# Substitutions in a nanobody designed against an SH3 domain-containing protein

The target is an SH3 domain-containing protein from Actinomycetota, possibly just one domain of it: MDPRGAAGGNHVLTCRIIHDHVASYPDAPVFSAGEELTVESRETVWEGWVWCVNREGRGAWVPEGFVTRRGGVCTALRDYDSSELNVRAGDVVEVHEEAAGWLWCRDREGRWGWIPAFCTERREA

The starting nanobody, numbered sequentially along its chain: QVQLVESGGGLVQAGGSLRLSCAASGFLSLAPGTAWYRQAPGKEREWVAAITNIRDTRKYADSVKGRFTISRDNAKNTVYLQMNSLKPEDTAVYYCYVQSLNDYWGQGTQVTVSA

In silico complex, binder last:
Amino acid sequence: MDPRGAAGGNHVLTCRIIHDHVASYPDAPVFSAGEELTVESRETVWEGWVWCVNREGRGAWVPEGFVTRRGGVCTALRDYDSSELNVRAGDVVEVHEEAAGWLWCRDREGRWGWIPAFCTERREA
Amino acid sequence: QVQLVESGGGLVQAGGSLRLSCAASGFLSLAPGTAWYRQAPGKEREWVAAITNIRDTRKYADSVKGRFTISRDNAKNTVYLQMNSLKPEDTAVYYCYVQSLNDYWGQGTQVTVSA
């Protein structure tokens, strides 16, 4: 059942974009696994993400499951790139990860970024 | 450069209505999550209402429930705040806020409600 022999499970899920998503932010913050972050209390429009700021003062929304919190200080559990991917309806992207209503995707030009799931045929928020 | 533009503010008598609009001047989708905040003189900025396609929800602060309605027009990439039964306590600068994976704030529009 498990194809972990020589080939492994190398399937790439794809999905079609059904609504444009455009949100460009130059130099979107990237956090490294093990990096200490400060979680700031912020009102949020949607749940499942927290605002984290690195030692350089750069902040981004991070999935709650990507950080661990101890005494008001948190640590990134994995590498995290806050970049968003610009897409238009009709595009097809590879889907690599899902977190709290967002999909980590790769377009045909090899660019990586998050897309809201509601913009895609999956549409799960 | 993306800018959020609020419009629809002004002077109105208590009991009156105003409709605020928020649109982007560049490419920025408002659909992931948009909120209205307000700030009265000498007070901290406070959340008023929010709308999101993430889990398809609308939320309101207790002080505005039943009087304010947030809505969106995806074709126009615009979010609205319909404010009815306005009170002098609603006097504030109203700010549009877009929550993507980063923060985007508008410059604000003044709402003044006279007794």

All structures and binding changes here come from a model's predictions for each variant, not from measurements.

1. Our calculations indicate that G33Y strongly disfavors complex formation with the target. In the starting design, our first incumbent, G33 of CDR1 only grazes the target's V45 and W46. With tyrosine there, the model cannot place the binder reliably. Glycine has no side chain, so a likely reading is that the gap has no room for an aromatic ring.

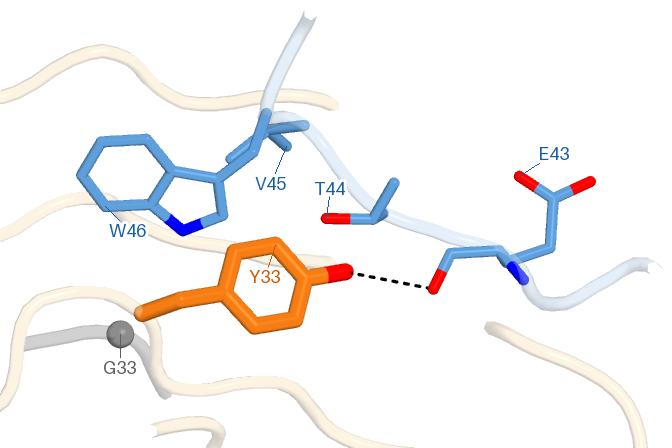
G33Y beside target residues T44, V45 and W46, with the old side chain in gray, the new one in orange and the target's residues in blue. Dashes in these pictures mark polar contacts in a single prediction; a bond that most other predictions lack is treated as absent in the text.

2. Binding to the target, given D103N, is predicted to drop sharply. The binder's D103, in CDR3, forms a salt bridge with target R42, rests against W51 and hydrogen-bonds to W61. The variant has no dependable docked arrangement. Asparagine is nearly the same shape as aspartate but neutral, which points to the negative charge as the thing that matters.

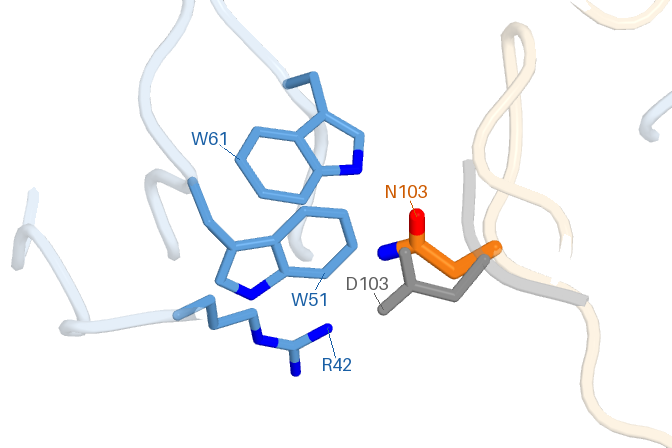
D103N laid onto the incumbent's pose, with target residues R42, W51 and W61.

3. Adding I54F to the binder should make predicted binding weaker. In CDR2, I54 lies against the target's W46 and F118, whereas phenylalanine makes no lasting contact with the target. Both side chains are hydrophobic, so shape is the probable issue: a compact, branched residue may fit where a flat ring cannot.

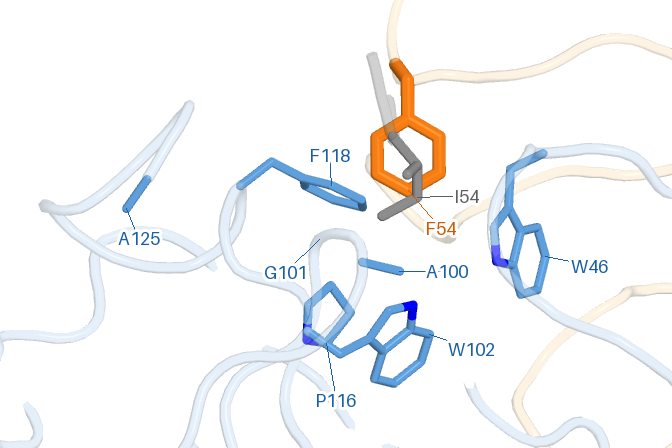
I54F with target residues W46, W102, P116 and F118.

4. The calculations suggest that R55F works against complex formation. R55, also in CDR2, has no persistent contact with the target, yet replacing it leaves the binder's placement uncertain. The contacts do not explain this loss.

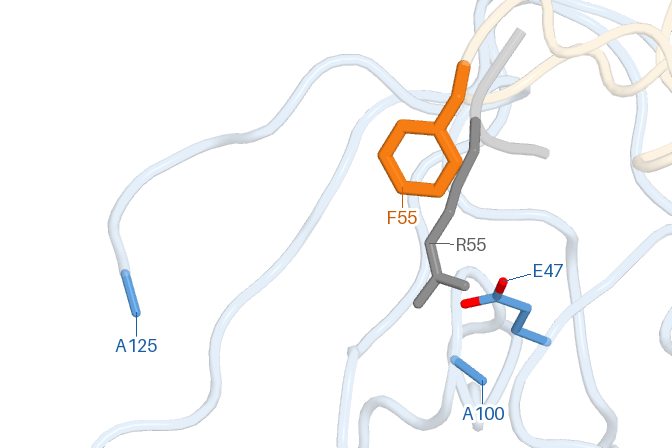
R55F with target residues E47, A100 and A125.

5. With Q99V, modelled binding falls steeply. Q99 of CDR3 hydrogen-bonds to the target's T44 and to the backbone of V45, while nestling against those residues, W46 and W61. The valine variant finds no convincing way to dock. Valine is shorter and has no amide, so it presumably gives up both the reach and the hydrogen bonds.

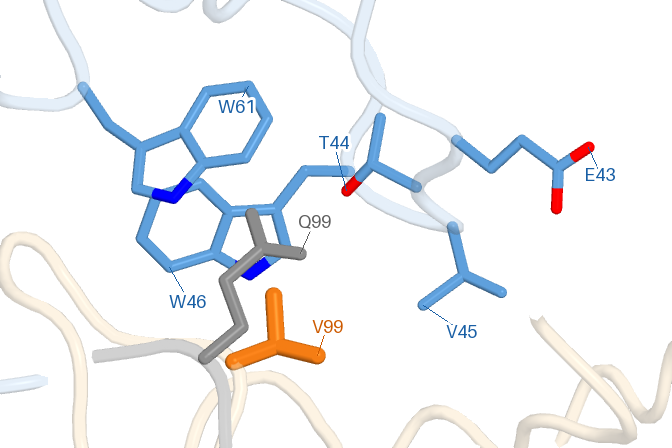
Q99V with target residues T44, V45, W46 and W61.

6. Introducing S29L is expected to weaken binding. Neither serine nor leucine at this CDR1 position holds a consistent contact with the target, but the binder's nearby P32 loses touch with target F118. The larger, greasier side chain may shift the loop, so that the cost appears a few residues away.

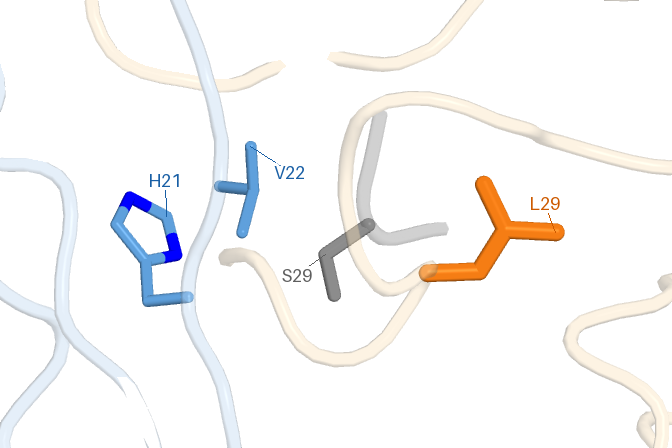
S29L with target residues H21 and V22.

7. By our calculations, K59Q heavily disfavors the complex. K59 of CDR2 only brushes the target's T44 and V45, yet with glutamine the model settles on no clear binding mode. Such light contact does not account for so large a loss. The positive charge may matter beside a target stretch containing E43 and E47, but that is conjecture.

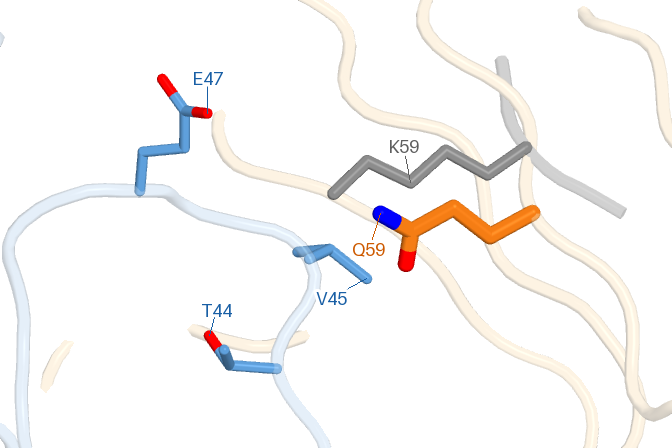
K59Q with target residues T44, V45 and E47.

8. Predicted binding rises with D103E, and this variant becomes the incumbent. Glutamate keeps the salt bridge to target R42 and the contact with W51, though the hydrogen bond to W61 goes. Its extra methylene may let the carboxylate meet the arginine at a better angle. Together with round 2, this suggests that the charge counts for more than that hydrogen bond.

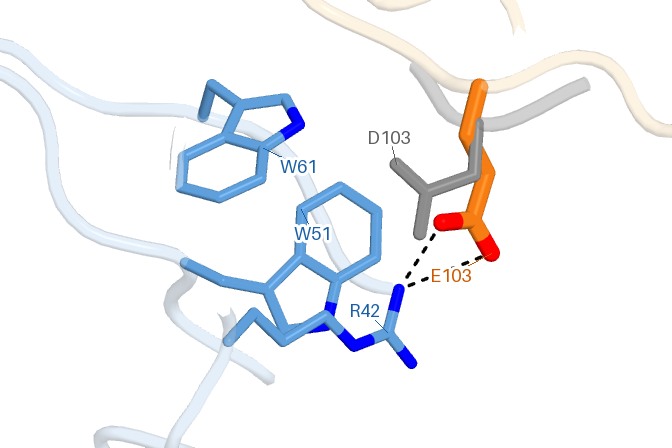
D103E with target residues R42, W51 and W61.

9. Adding L101R should make binding much weaker, according to the model. L101 of CDR3 sits among the target's W49, E84, W102 and W114, while its backbone hydrogen-bonds to E84 and to the backbone of W61. No trustworthy complex emerges with arginine. A long, charged side chain is probably a poor match for a tryptophan-lined pocket that accommodates leucine.

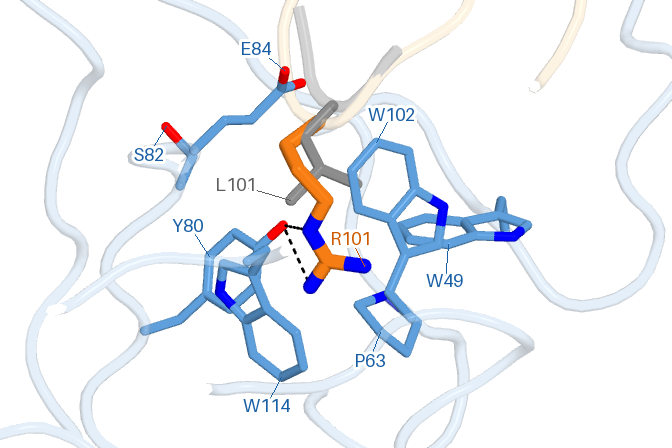
L101R with target residues W49, E84, W102 and W114.

10. Our calculations indicate that Q99R is highly unfavorable for complex formation. The incumbent's glutamine still bonds to target T44 and the V45 backbone, but the arginine variant cannot be positioned with confidence. Arginine can donate hydrogen bonds, yet it is longer and charged. With valine also failing, the site seems to need both glutamine's size and its neutral amide.

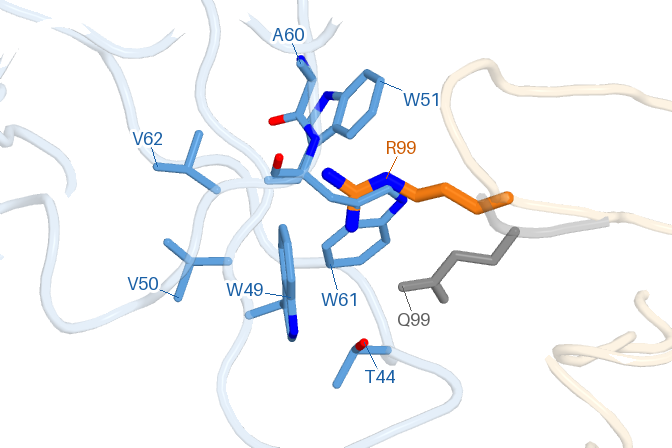
Q99R laid onto the incumbent's pose, with target residues T44, W49, W51 and W61.

11. Given L101Y, computed binding drops a long way. Leucine's snug seat among the target's W49, W102 and W114 gives way to an uncertain pose. An aromatic ring might seem a natural partner for tryptophans, but tyrosine, like arginine, is larger and more polar than leucine. The pocket appears to want something compact and nonpolar.

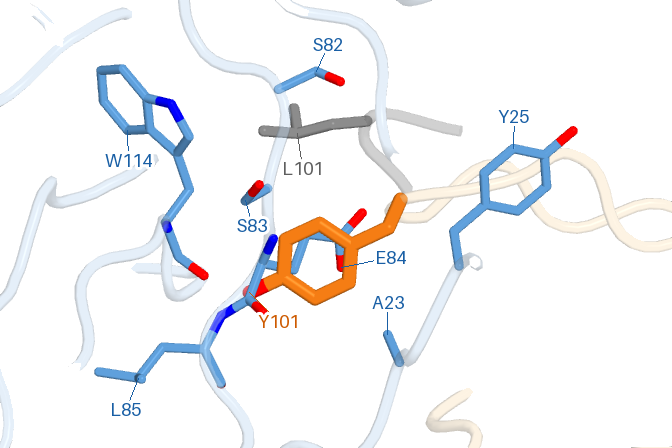
L101Y laid onto the incumbent's pose, with target residues Y25, S82, E84 and W114.

12. S100Y is expected to make binding far weaker. The hydroxyl of S100, in CDR3, hydrogen-bonds to target E84, and the tyrosine variant yields no credible docking. Tyrosine has a hydroxyl too, but at the far end of a ring, which likely overshoots the partner and crowds the interface.

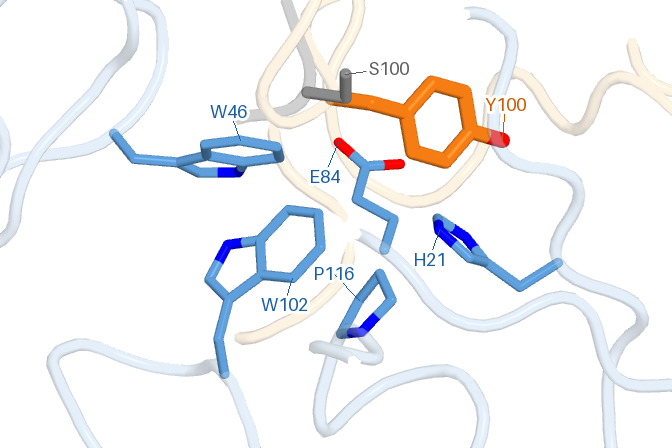
S100Y with target residues W46, E84 and W102.

13. The calculations indicate that S100T favors complex formation, so it joins D103E in the incumbent. Threonine preserves the hydrogen bond to target E84. The new contacts appear in CDR1: the binder's L28 meets target A23, and its S29 bonds to the backbone of target V22 through both backbone and side chain. Threonine keeps the hydroxyl close to the main chain, and its extra methyl may steady CDR3, though the link to CDR1 is unclear.

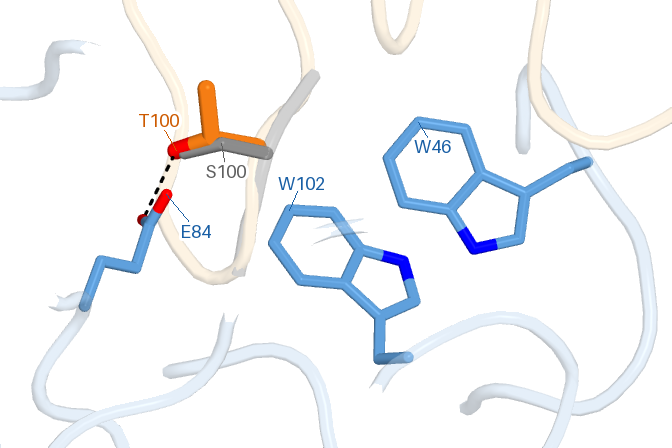
S100T with target residues W46, E84 and W102.

14. Modelled binding drops sharply with T52F. In CDR2, T52 leans on target V45, and phenylalanine touches both V45 and W46. Meanwhile, the binder's I54 loses a contact with target W102, and its S29 loses the side-chain bond to the V22 backbone. The ring seems to gain local contact by wedging other parts of the binder out of place.

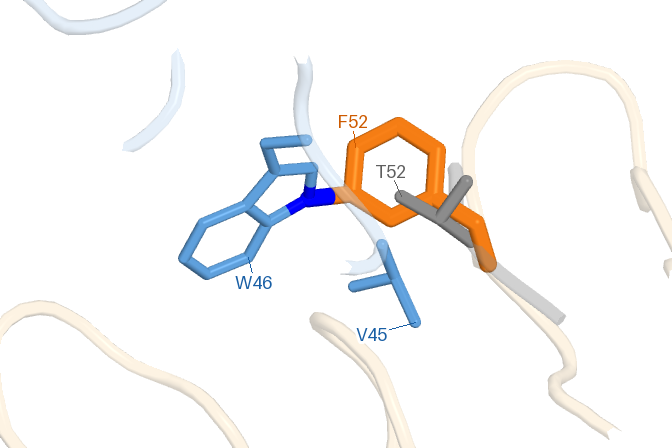
T52F with target residues V45 and W46.

15. Adding Q99L should loosen predicted binding considerably. Leucine is close to glutamine in size and could plausibly lie against the target's V45, W46 and W61, yet the model offers no reliable complex. This supports the inference from valine and arginine: the site needs a well-placed amide bonding to T44 and V45, and hydrophobic bulk cannot replace it.

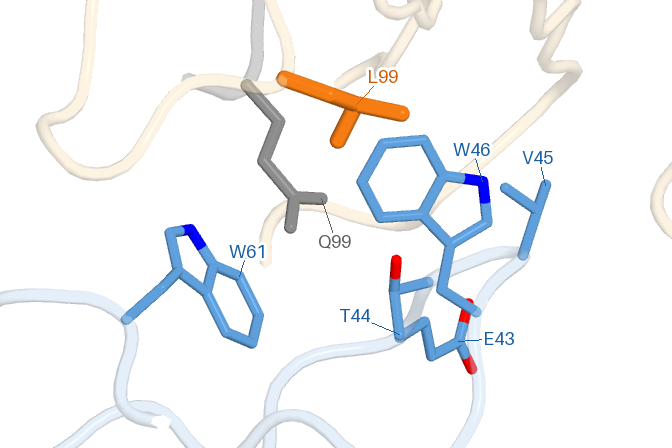
Q99L with target residues T44, V45, W46 and W61.

16. Our calculations suggest that N53G disfavors association with the target. N53 of CDR2 rests on target F118, while glycine keeps no regular contact. Its neighbor I54 also comes away from the target's W46 and W102. Glycine's flexibility may loosen the loop that presents the isoleucine.

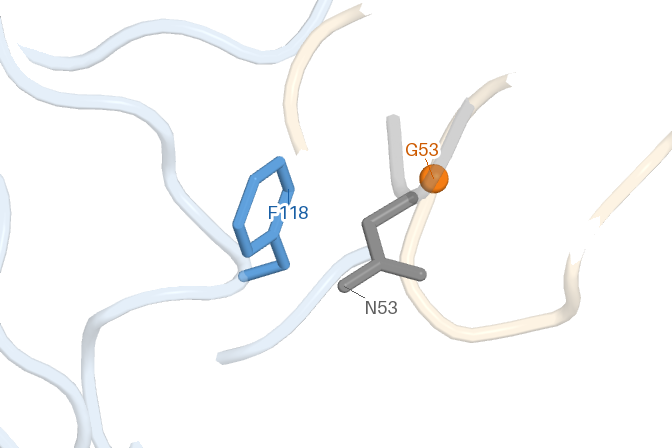
N53G with target residue F118.

17. Binding, given N102L, is predicted to rise, and the substitution is carried into the incumbent. In CDR3, N102 touches only target Y25. Leucine keeps that contact and extends to the target's P29 and A60. An aromatic ring, a proline and an alanine make a largely nonpolar patch, which likely suits leucine better than an amide.

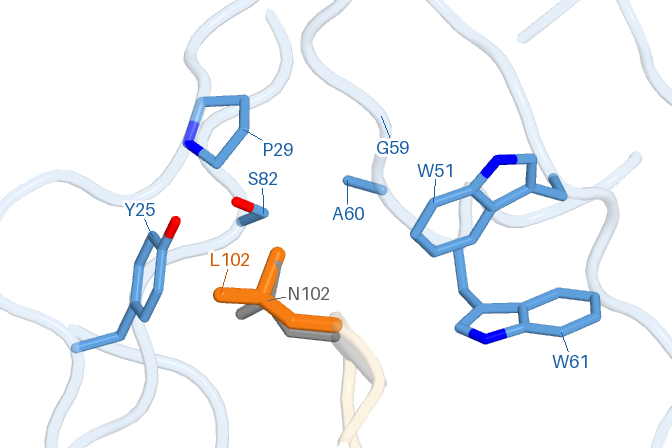
N102L with target residues Y25, P29 and A60.

18. Introducing A31N is expected to make binding weaker. A31 of CDR1 sits against target F118, which asparagine hardly reaches. The loop's contacts rearrange: the binder's L28 picks up target V22 and its L30 picks up F118, but its F27 leaves V22 and its S29 loses its hydrogen bonds there. A small nonpolar residue seems better at keeping this loop in register.

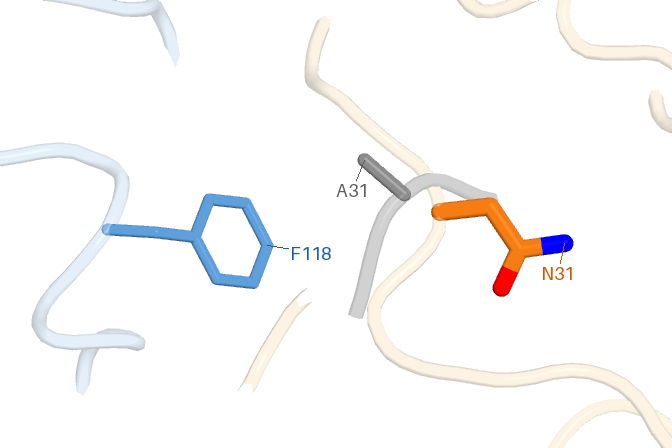
A31N with target residue F118.

19. The calculations indicate that S29D is roughly neutral toward complex formation, so the incumbent stays. Aspartate retains the backbone pairing with target V22 and trades serine's side-chain bond to that backbone for one to target H21. Elsewhere, the binder's T100 loses its bond to target E84. The gain and losses apparently cancel. Alongside round 6, this suggests that position 29 tolerates a small polar residue better than a hydrophobic one.

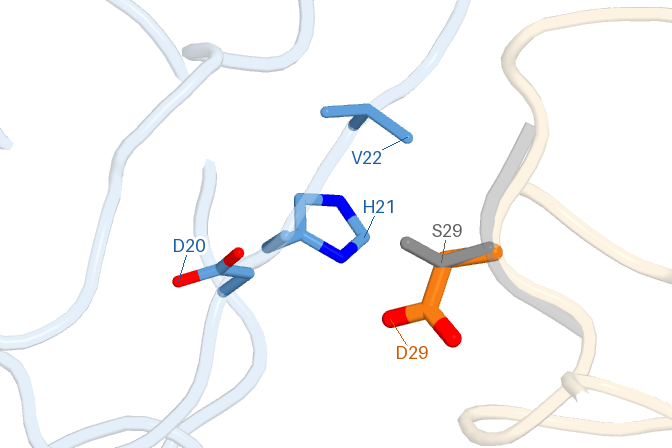
S29D with target residues D20, H21 and V22.

The best design overall is the incumbent from round 17, carrying S100T+N102L+D103E. It is predicted to bind far better than the starting design, although the model is only moderately confident in its interface.

Its sequence is: QVQLVESGGGLVQAGGSLRLSCAASGFLSLAPGTAWYRQAPGKEREWVAAITNIRDTRKYADSVKGRFTISRDNAKNTVYLQMNSLKPEDTAVYYCYVQTLLEYWGQGTQVTVSA

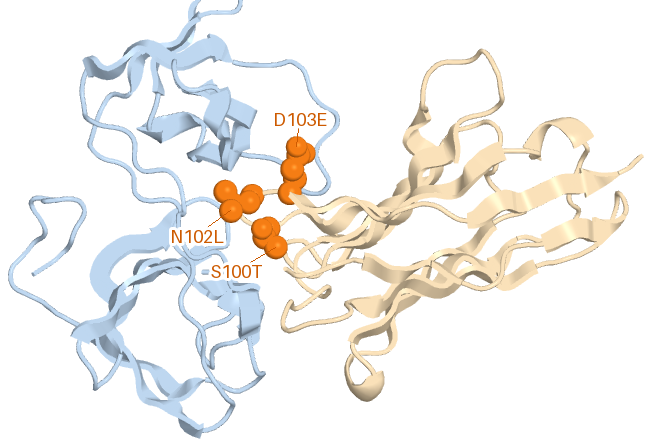
The whole final complex, with the target in pale blue, the binder in pale orange and the side chains that differ from the start as orange spheres.

So what does this target want? The predictions favor a closely fitted CDR3. The binder needs glutamine at 99 to bond with target T44 and V45, and a small hydroxyl residue at 100, preferably threonine, for target E84. Leucine suits both 101, in the pocket of target W49, W102 and W114, and 102, on the patch of target Y25, P29 and A60. Position 103 calls for a negative charge facing target R42, with glutamate preferred to aspartate.

Around that core, the predictions favor keeping the binder's A31, P32, N53 and I54 against the aromatic surface around target F118, its T52 against target V45, and a small polar residue at 29 beside target V22. The binder's R55 and K59 are also worth retaining, though why is less clear; in the final model, K59 bonds to the backbone of target T44.

The main thing to avoid is an added aromatic ring, which lowers predicted binding everywhere it is tried: binder positions 33, 52, 54, 55, 100 and 101. The predictions also argue against arginine at 99 or 101, nonpolar residues at 99, glycine at 53 and removing the charge at 103. They favor modest changes that keep an existing interaction and refine the fit around it.